Scientist: A lysine on a strand of our target, a DUF2185 domain-containing protein from Actinokineospora alba, meets both chains of the starting antibody Fv. The target sequence is MGAMKSKPKPSRKVYTTKPVVEGERVVWVCHDEDGDWQFFGETYVCEDDGRIIHLGHLLDQDESLRQVLHMPIGFAATRNDETSGWDIAPYEEDDDDEED

The antibody's heavy chain (HC) and light chain (LC), each numbered sequentially, start as VH: QVQLQQSGTELKKPGASVKISCKATGYDIDFDEVEWIKQRPGHGLEWIGEIFAIDGYTNYNENFKGKATFTANTSSNTVYMQLSSLTSEDSAVYYCARLGFMRKEAYWGQGTLVTVSA VL: DIVMTQSQKFMSTSVGDRVSVTCKASQNVFKHLAWYQEKPGQSPKTLIYSAINRASGVPDRFTGSASGTDFTLTITNVQSEDLAEYFCQQLYQDRHTFGGGTKLEIK

Modelled complex:
Amino acid sequence: MGAMKSKPKPSRKVYTTKPVVEGERVVWVCHDEDGDWQFFGETYVCEDDGRIIHLGHLLDQDESLRQVLHMPIGFAATRNDETSGWDIAPYEEDDDDEED
Amino acid sequence: QVQLQQSGTELKKPGASVKISCKATGYDIDFDEVEWIKQRPGHGLEWIGEIFAIDGYTNYNENFKGKATFTANTSSNTVYMQLSSLTSEDSAVYYCARLGFMRKEAYWGQGTLVTVSA
Amino acid sequence: DIVMTQSQKFMSTSVGDRVSVTCKASQNVFKHLAWYQEKPGQSPKTLIYSAINRASGVPDRFTGSASGTDFTLTITNVQSEDLAEYFCQQLYQDRHTFGGGTKLEIK
Repeated sequence: MGAMKSKPKPSRKVYTTKPVVEGERVVWVCHDEDGDWQFFGETYVCEDDGRIIHLGHLLDQDESLRQVLHMPIGFAATRNDETSGWDIAPYEEDDDDEED
Repeated sequence: QVQLQQSGTELKKPGASVKISCKATGYDIDFDEVEWIKQRPGHGLEWIGEIFAIDGYTNYNENFKGKATFTANTSSNTVYMQLSSLTSEDSAVYYCARLGFMRKEAYWGQGTLVTVSA
Repeated sequence: DIVMTQSQKFMSTSVGDRVSVTCKASQNVFKHLAWYQEKPGQSPKTLIYSAINRASGVPDRFTGSASGTDFTLTITNVQSEDLAEYFCQQLYQDRHTFGGGTKLEIK
């Protein structure tokens, strides 16, 4: 129930990838359990291609990202491309193999 | 081996301005953010603001808007802070620091003493 | 702004003791908290990042911990060179505020 006072400001540090910084479209956005924001594109990258930048940089590249900044912690948004609408749903861990 | 080297001590008169440099070695500042911090005796550490070197985006503490101005020169791996319209309240040690919450270390410059006296 | 409160401005201890410096955030900052050490005549140095991780070269007698908005820097087996002022800083939101500092005296 926590008070989500406002959307992240343009000065907020966010996680992304080198391809995204260089112009690749963002297709996956996550507001994770640590309160961090992640913005990833289609290109699978290794750890060395991770980047931390300010949110405003990504918004200048793609204003449509504003559409998902209301997401509370624990949600992720996906889309097919920049012209598609966002599918917003609770974030689920895909790599957790310990259910039993 | 990451180091931040600041320019030397400044003695200024009220009404003047000063420009403090902060040069990084041991890493490229292209994706870096640099914070500026003020320390006066008995007043602790006061966050002035930050600059993101990738695009020059700045974020200032409201108390320092109009007082401090940040710039970056990525070709010289250096960021700058200019303080304008100096008063005795601006007498302090000023630090630049690389924000390190996503890395193992945060690095602080050695500090720049600014003394403003009539 | 997120207010960072270090309620103890001065602490006194002896070599070999265990001491804890506390820092309370006025709202949730998650793991985004750093601890700094400022020894007399020196610039601040990072001890702890992300609330619990020791920076390179920091002895293991320095430990960071967190519970909700309460953060603790614990120094075990205190040494004479630990004479310093200790600051917390939150890095969650864009005004990265500092605690007021805690001066540790070694007797």

Colleague: That is target Lys13. All structures and binding effects here are computed and await experimental confirmation.

Scientist: Is the design with HC Tyr57 to Arg and LC Lys31 to Ser a stronger binder?

Colleague: Yes, it is predicted stronger, and both mutations carry forward. HC Tyr57 lies against target Ser11 and His54; arginine keeps His54, hydrogen-bonds to the Gly56 backbone and pairs with Asp60. LC Ser31 replaces a salt bridge to target Asp34 with hydrogen bonds. Either mutation could be responsible.

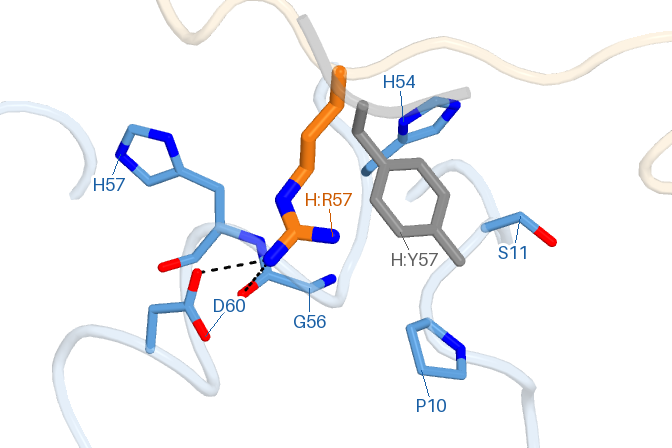
HC Tyr57 (gray) to Arg (orange), with target Ser11, His54, Gly56 and Asp60 (blue). Throughout, dashed lines are the polar contacts of just the one model drawn; the discussion ignores those that don't recur across predictions.

Scientist: Building each time on the best design so far, what would you expect from LC Phe30 to Tyr?

Colleague: Expect much weaker binding. Phenylalanine rests against target Asp34, Gly35 and Ile73. The tyrosine design has no reliable placement, so contacts cannot explain the hydroxyl's cost.

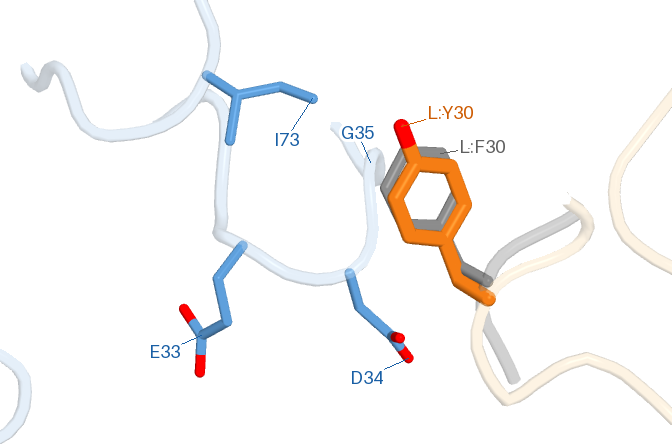
LC Phe30 to Tyr, with target Asp34, Gly35 and Ile73.

Scientist: Judge HC Arg57 to Gln: does binding drop?

Colleague: Yes, predicted binding drops. Glutamine keeps target His54 but loses Gly56 and the Asp60 salt bridge, suggesting that arginine's reach and charge matter.

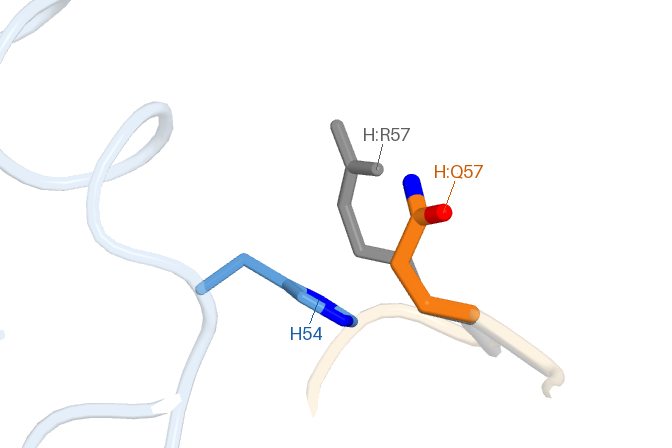
HC Arg57 to Gln near target His54, with the old binder overlaid on the new pose.

Scientist: Does LC Phe30 to Tyr with LC Asp94 to Ser bind more strongly?

Colleague: No, it is predicted far weaker, with no dependable structure. Besides altering the ring beside target Ile73, it replaces an aspartate that hydrogen-bonds to target Ser11 and, through its backbone, Lys13.

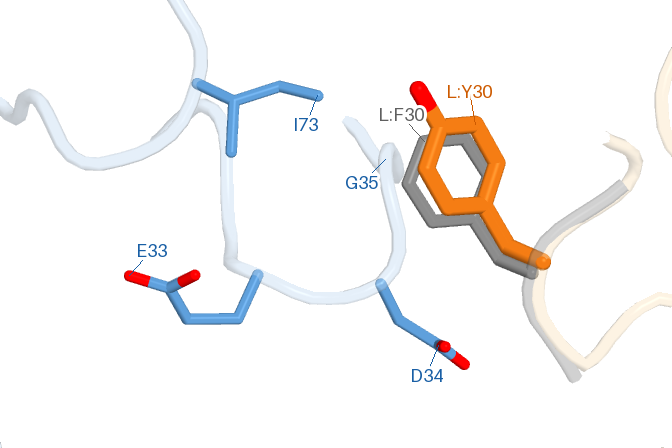
LC Phe30 to Tyr, overlaid on the earlier pose, with target Asp34 and Ile73.

Scientist: What would you expect from HC Phe52 to His?

Colleague: Expect much weaker binding. Phenylalanine covers target Lys13, Ile52, Ile53 and His54. A smaller, polar ring may suit that patch poorly, though its placement is uncertain.

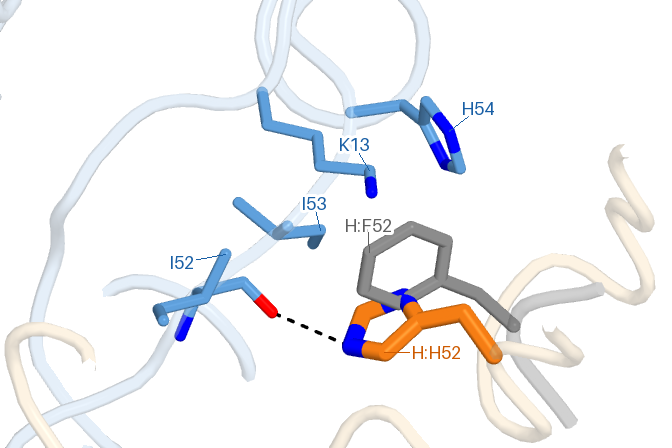
HC Phe52 to His, with target Lys13, Ile52, Ile53 and His54.

Scientist: Does binding drop with LC Asp94 to Trp?

Colleague: Yes, sharply in the prediction, and no convincing complex emerges. A bulky ring probably cannot replace aspartate's hydrogen bond to target Ser11.

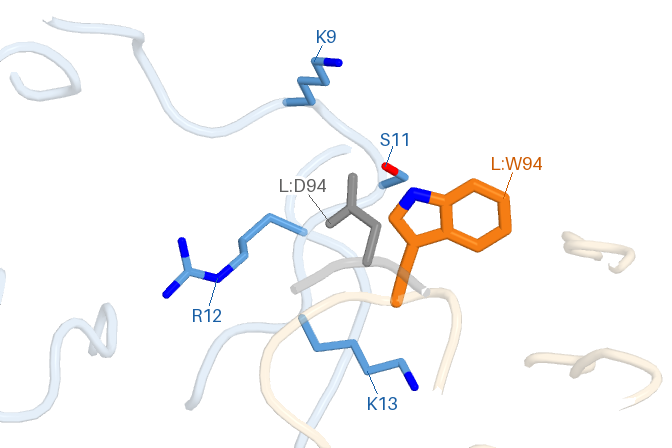
LC Asp94 to Trp, with target Lys9, Ser11 and Lys13.

Scientist: Is HC Phe31 to Leu with HC Met102 to Val stronger?

Colleague: No, it is modelled as weaker. Leucine only grazes target Arg51, where phenylalanine rests. Methionine reaches target Tyr15, Gly50 and Ile52, while valine just brushes Tyr15. Both smaller residues seem to sacrifice packing.

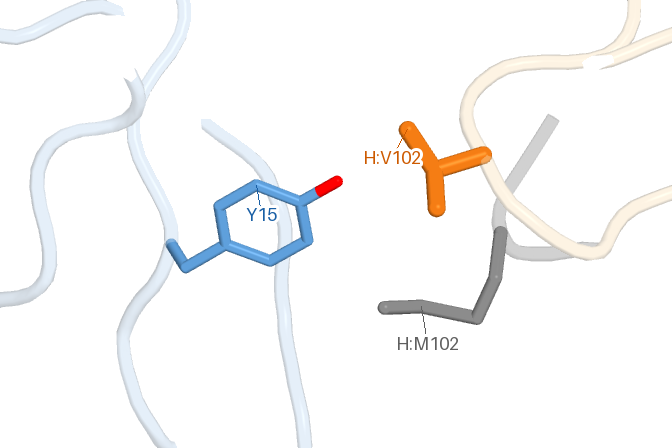
HC Met102 to Val near target Tyr15, with the old binder overlaid on the new pose.

Scientist: What should LC Tyr92 to Gln do?

Colleague: Expect roughly unchanged binding, so tyrosine stays. Its contact with target Gly35 disappears, but neighbouring LC Gln93 picks up target Arg12 and Lys13, perhaps compensating.

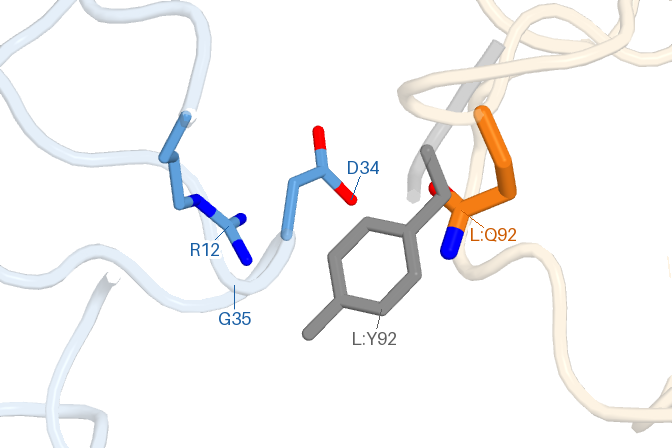
LC Tyr92 to Gln, with target Arg12, Asp34 and Gly35.

Scientist: Judge HC Asn59 to Asp with HC Phe101 to Trp: does binding drop?

Colleague: No, predicted binding climbs, and both are kept. Phenylalanine sits against acidic target Glu47 and Asp48, whereas tryptophan spreads over Tyr15, Gly50, Arg51 and Ile52, plausibly a better home for a ring. HC residue 59 makes little contact either way, but its contribution cannot be separated.

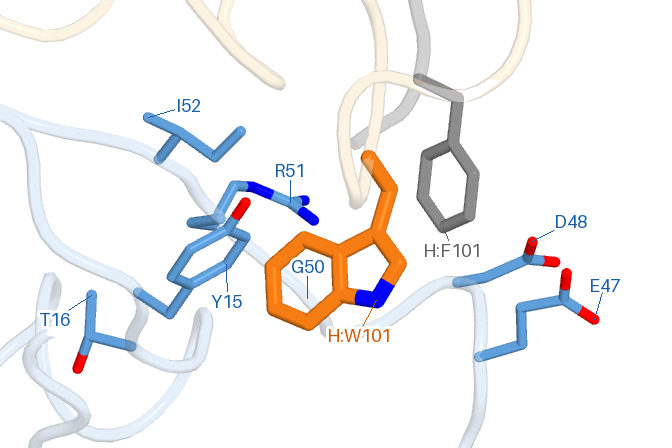
HC Phe101 to Trp, with target Tyr15, Glu47, Arg51 and Ile52.

Scientist: Is HC Phe52 to Met with HC Arg103 to Ile stronger?

Colleague: No, it is predicted far weaker and cannot be placed reliably. Both original residues touch target Ile52, and the phenylalanine also spans its neighbours, so lost packing is a possible cause.

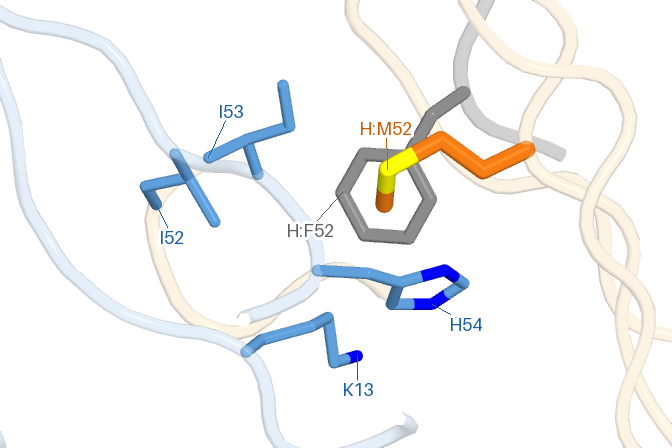
HC Phe52 to Met, with target Lys13, Ile52, Ile53 and His54.

Scientist: What would you expect from LC Asp94 to Phe?

Colleague: Expect much weaker binding. Phenylalanine still touches target Ser11, but the hydrogen bonds to Ser11 and Lys13 vanish. As with tryptophan, a ring seems ill suited to this polar, basic stretch.

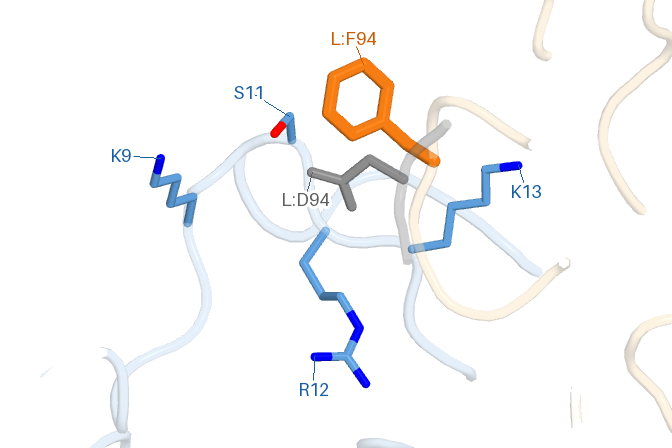
LC Asp94 to Phe, with target Lys9, Ser11 and Lys13.

Scientist: Does binding drop with HC Ile54 to Arg and LC His32 to Gln?

Colleague: Yes, the computed drop is large. Isoleucine offers hydrophobic contact to target Val21, and histidine hydrogen-bonds to target Asp36 and the Asp34 backbone. Without a trustworthy new structure, the cause stays open.

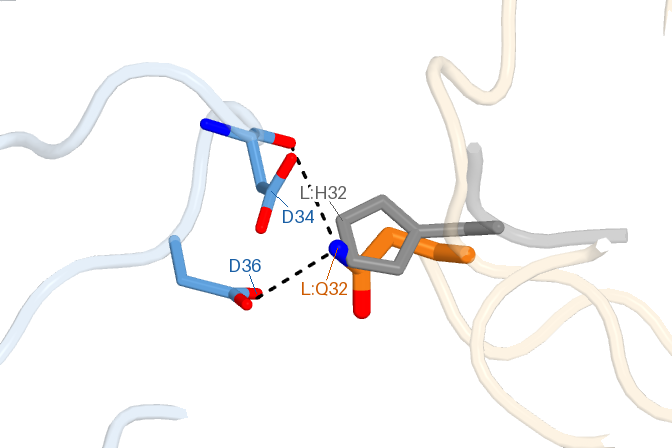
LC His32 to Gln, with target Asp34 and Asp36.

Scientist: Is the HC Phe31 to Gln design a stronger binder?

Colleague: Yes, it is predicted stronger and becomes the best design so far. The ring's contact with target Arg51 goes, while the backbone hydrogen bond with Ile52 remains. The benefit may be indirect: HC Trp101 gains target Glu47, and LC Ser31 regains a backbone hydrogen bond to target Asp34.

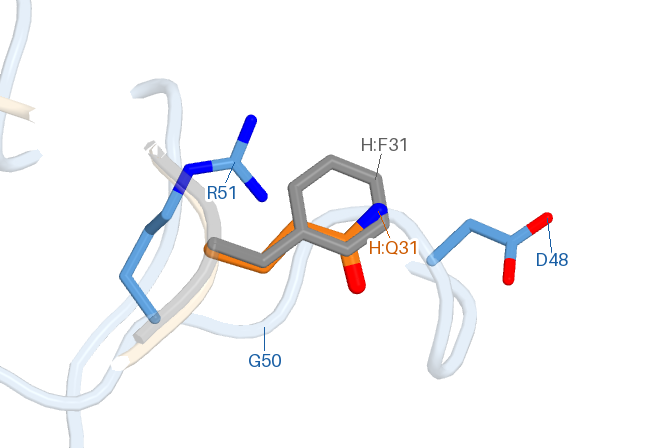
HC Phe31 to Gln, with target Asp48, Gly50 and Arg51.

Scientist: What should HC Arg103 to Met do?

Colleague: Expect much weaker binding. Arginine leans on target Ile52, methionine finds no lasting partner, and HC Trp101 loses target Glu47. Arginine may help position this loop.

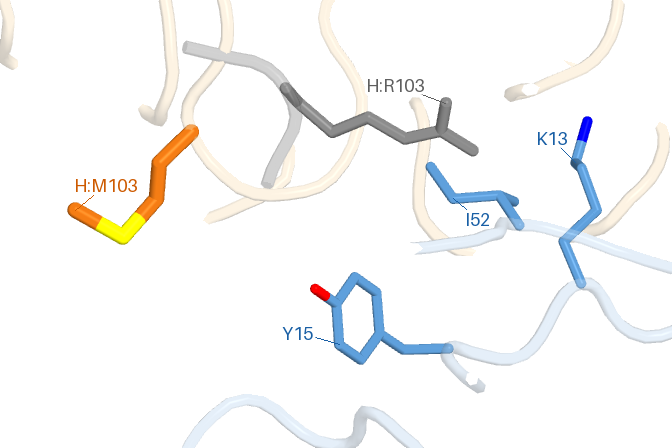
HC Arg103 to Met, with target Lys13, Tyr15 and Ile52.

Scientist: Judge HC Glu50 to Asp with LC Phe30 to Tyr: does binding drop?

Colleague: Yes, modelled binding drops. The shorter acid keeps its salt bridge to target Lys13 but stops packing against it, and HC Arg103 leaves target Ile52. Tyrosine retains phenylalanine's contacts here, so they reveal no penalty from it.

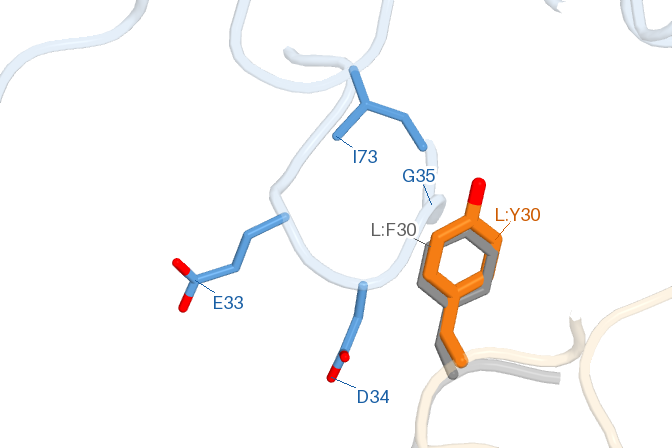
LC Phe30 to Tyr, with target Asp34, Gly35 and Ile73.

Scientist: Is HC Asp55 to His with HC Trp101 to Leu stronger?

Colleague: No, it is predicted far weaker. Histidine loses aspartate's hydrogen bond to target His57. Leucine adds a backbone hydrogen bond to target Tyr15 but gives up tryptophan's packing against Tyr15 and Glu47. Either loss could matter.

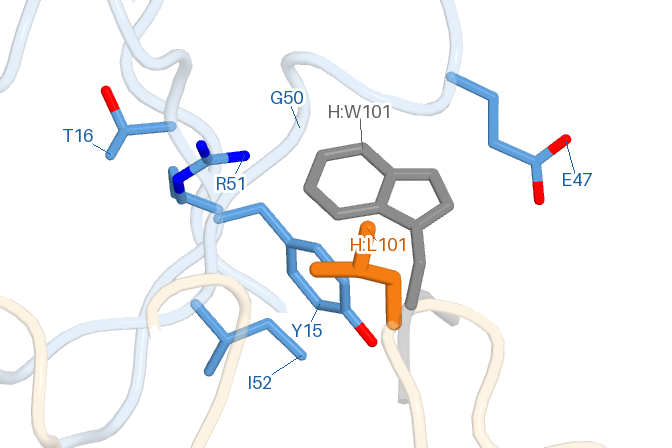
HC Trp101 to Leu, with target Tyr15, Glu47, Arg51 and Ile52.

Scientist: What would you expect from HC Glu33 to Met with HC Glu50 to Asp?

Colleague: Expect much weaker binding. Methionine settles against target Lys13 and Ile52 through His54, where glutamate makes little contact. HC Asp50 keeps the salt bridge to target Lys13, trading packing there for a His54 hydrogen bond. However, HC Asp30 loses its salt bridge to target Arg51, and HC Gln31 and Asp32 release target Ile52, which may outweigh the gains.

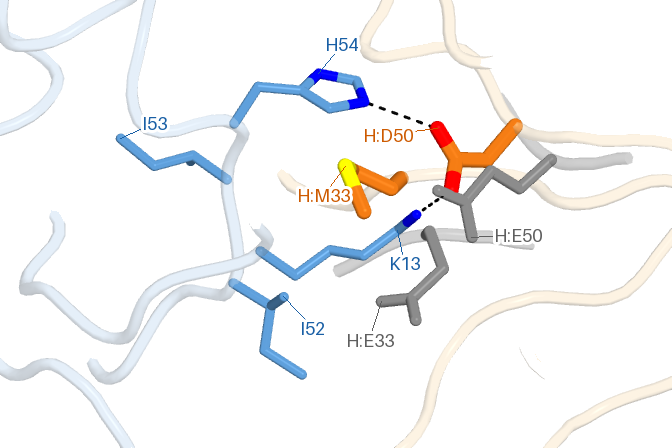
HC Glu33 to Met and HC Glu50 to Asp, with target Lys13, Ile52 and His54.

Scientist: Does binding drop with HC Phe52 to Val and LC Phe30 to Tyr?

Colleague: Yes, predicted binding falls. Valine keeps target Ile53 and His54 but misses Lys13 and Ile52, while tyrosine loses target Gly35. Thinner packing at either site could explain it.

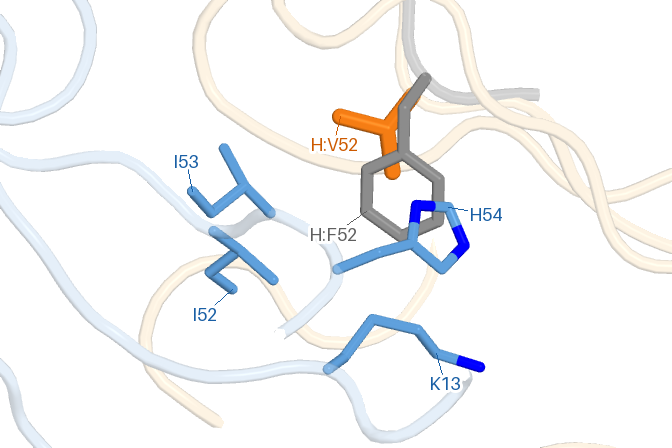
HC Phe52 to Val, with target Lys13, Ile52, Ile53 and His54.

Scientist: Which design is best overall?

Colleague: The one combining HC Phe31 to Gln, Tyr57 to Arg, Asn59 to Asp and Phe101 to Trp with LC Lys31 to Ser. It is predicted to bind far better than the start, with moderate confidence in its interface. Its sequence is VH: QVQLQQSGTELKKPGASVKISCKATGYDIDQDEVEWIKQRPGHGLEWIGEIFAIDGRTDYNENFKGKATFTANTSSNTVYMQLSSLTSEDSAVYYCARLGWMRKEAYWGQGTLVTVSA VL: DIVMTQSQKFMSTSVGDRVSVTCKASQNVFSHLAWYQEKPGQSPKTLIYSAINRASGVPDRFTGSASGTDFTLTITNVQSEDLAEYFCQQLYQDRHTFGGGTKLEIK

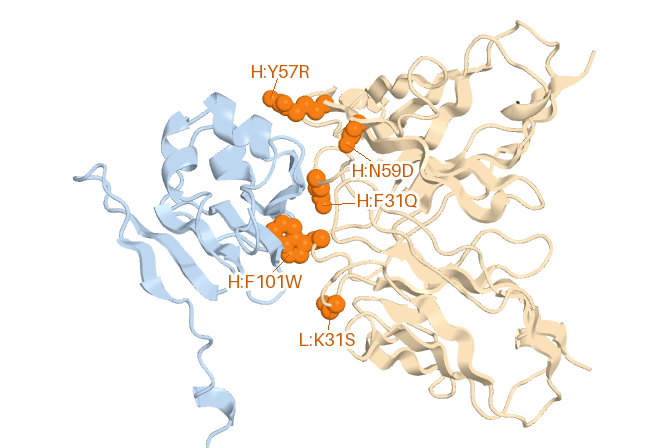
The final complex, with the target pale blue, the binder pale orange and mutated side chains as orange spheres.

Scientist: What does this target want from a binder?

Colleague: The predictions favor aromatic cover around target Ile52 from HC Phe52 and Trp101, supported by HC Met102 and Arg103, with polar glutamine at HC 31. They favor matched charges: HC Glu50 with target Lys13, HC Arg57 with target Asp60, and LC Asp94, which ends up paired with target Lys9. Around target Asp34, they favor LC Phe30 for packing and LC Ser31 and His32 for hydrogen bonds.

They disfavor aromatic rings at LC 94, tyrosine at LC 30, histidine at HC 52, glutamine at HC 57 and methionine at HC 103. Smaller side chains at HC 50, 101 and 102 also look unfavorable, though that evidence comes only from paired mutations.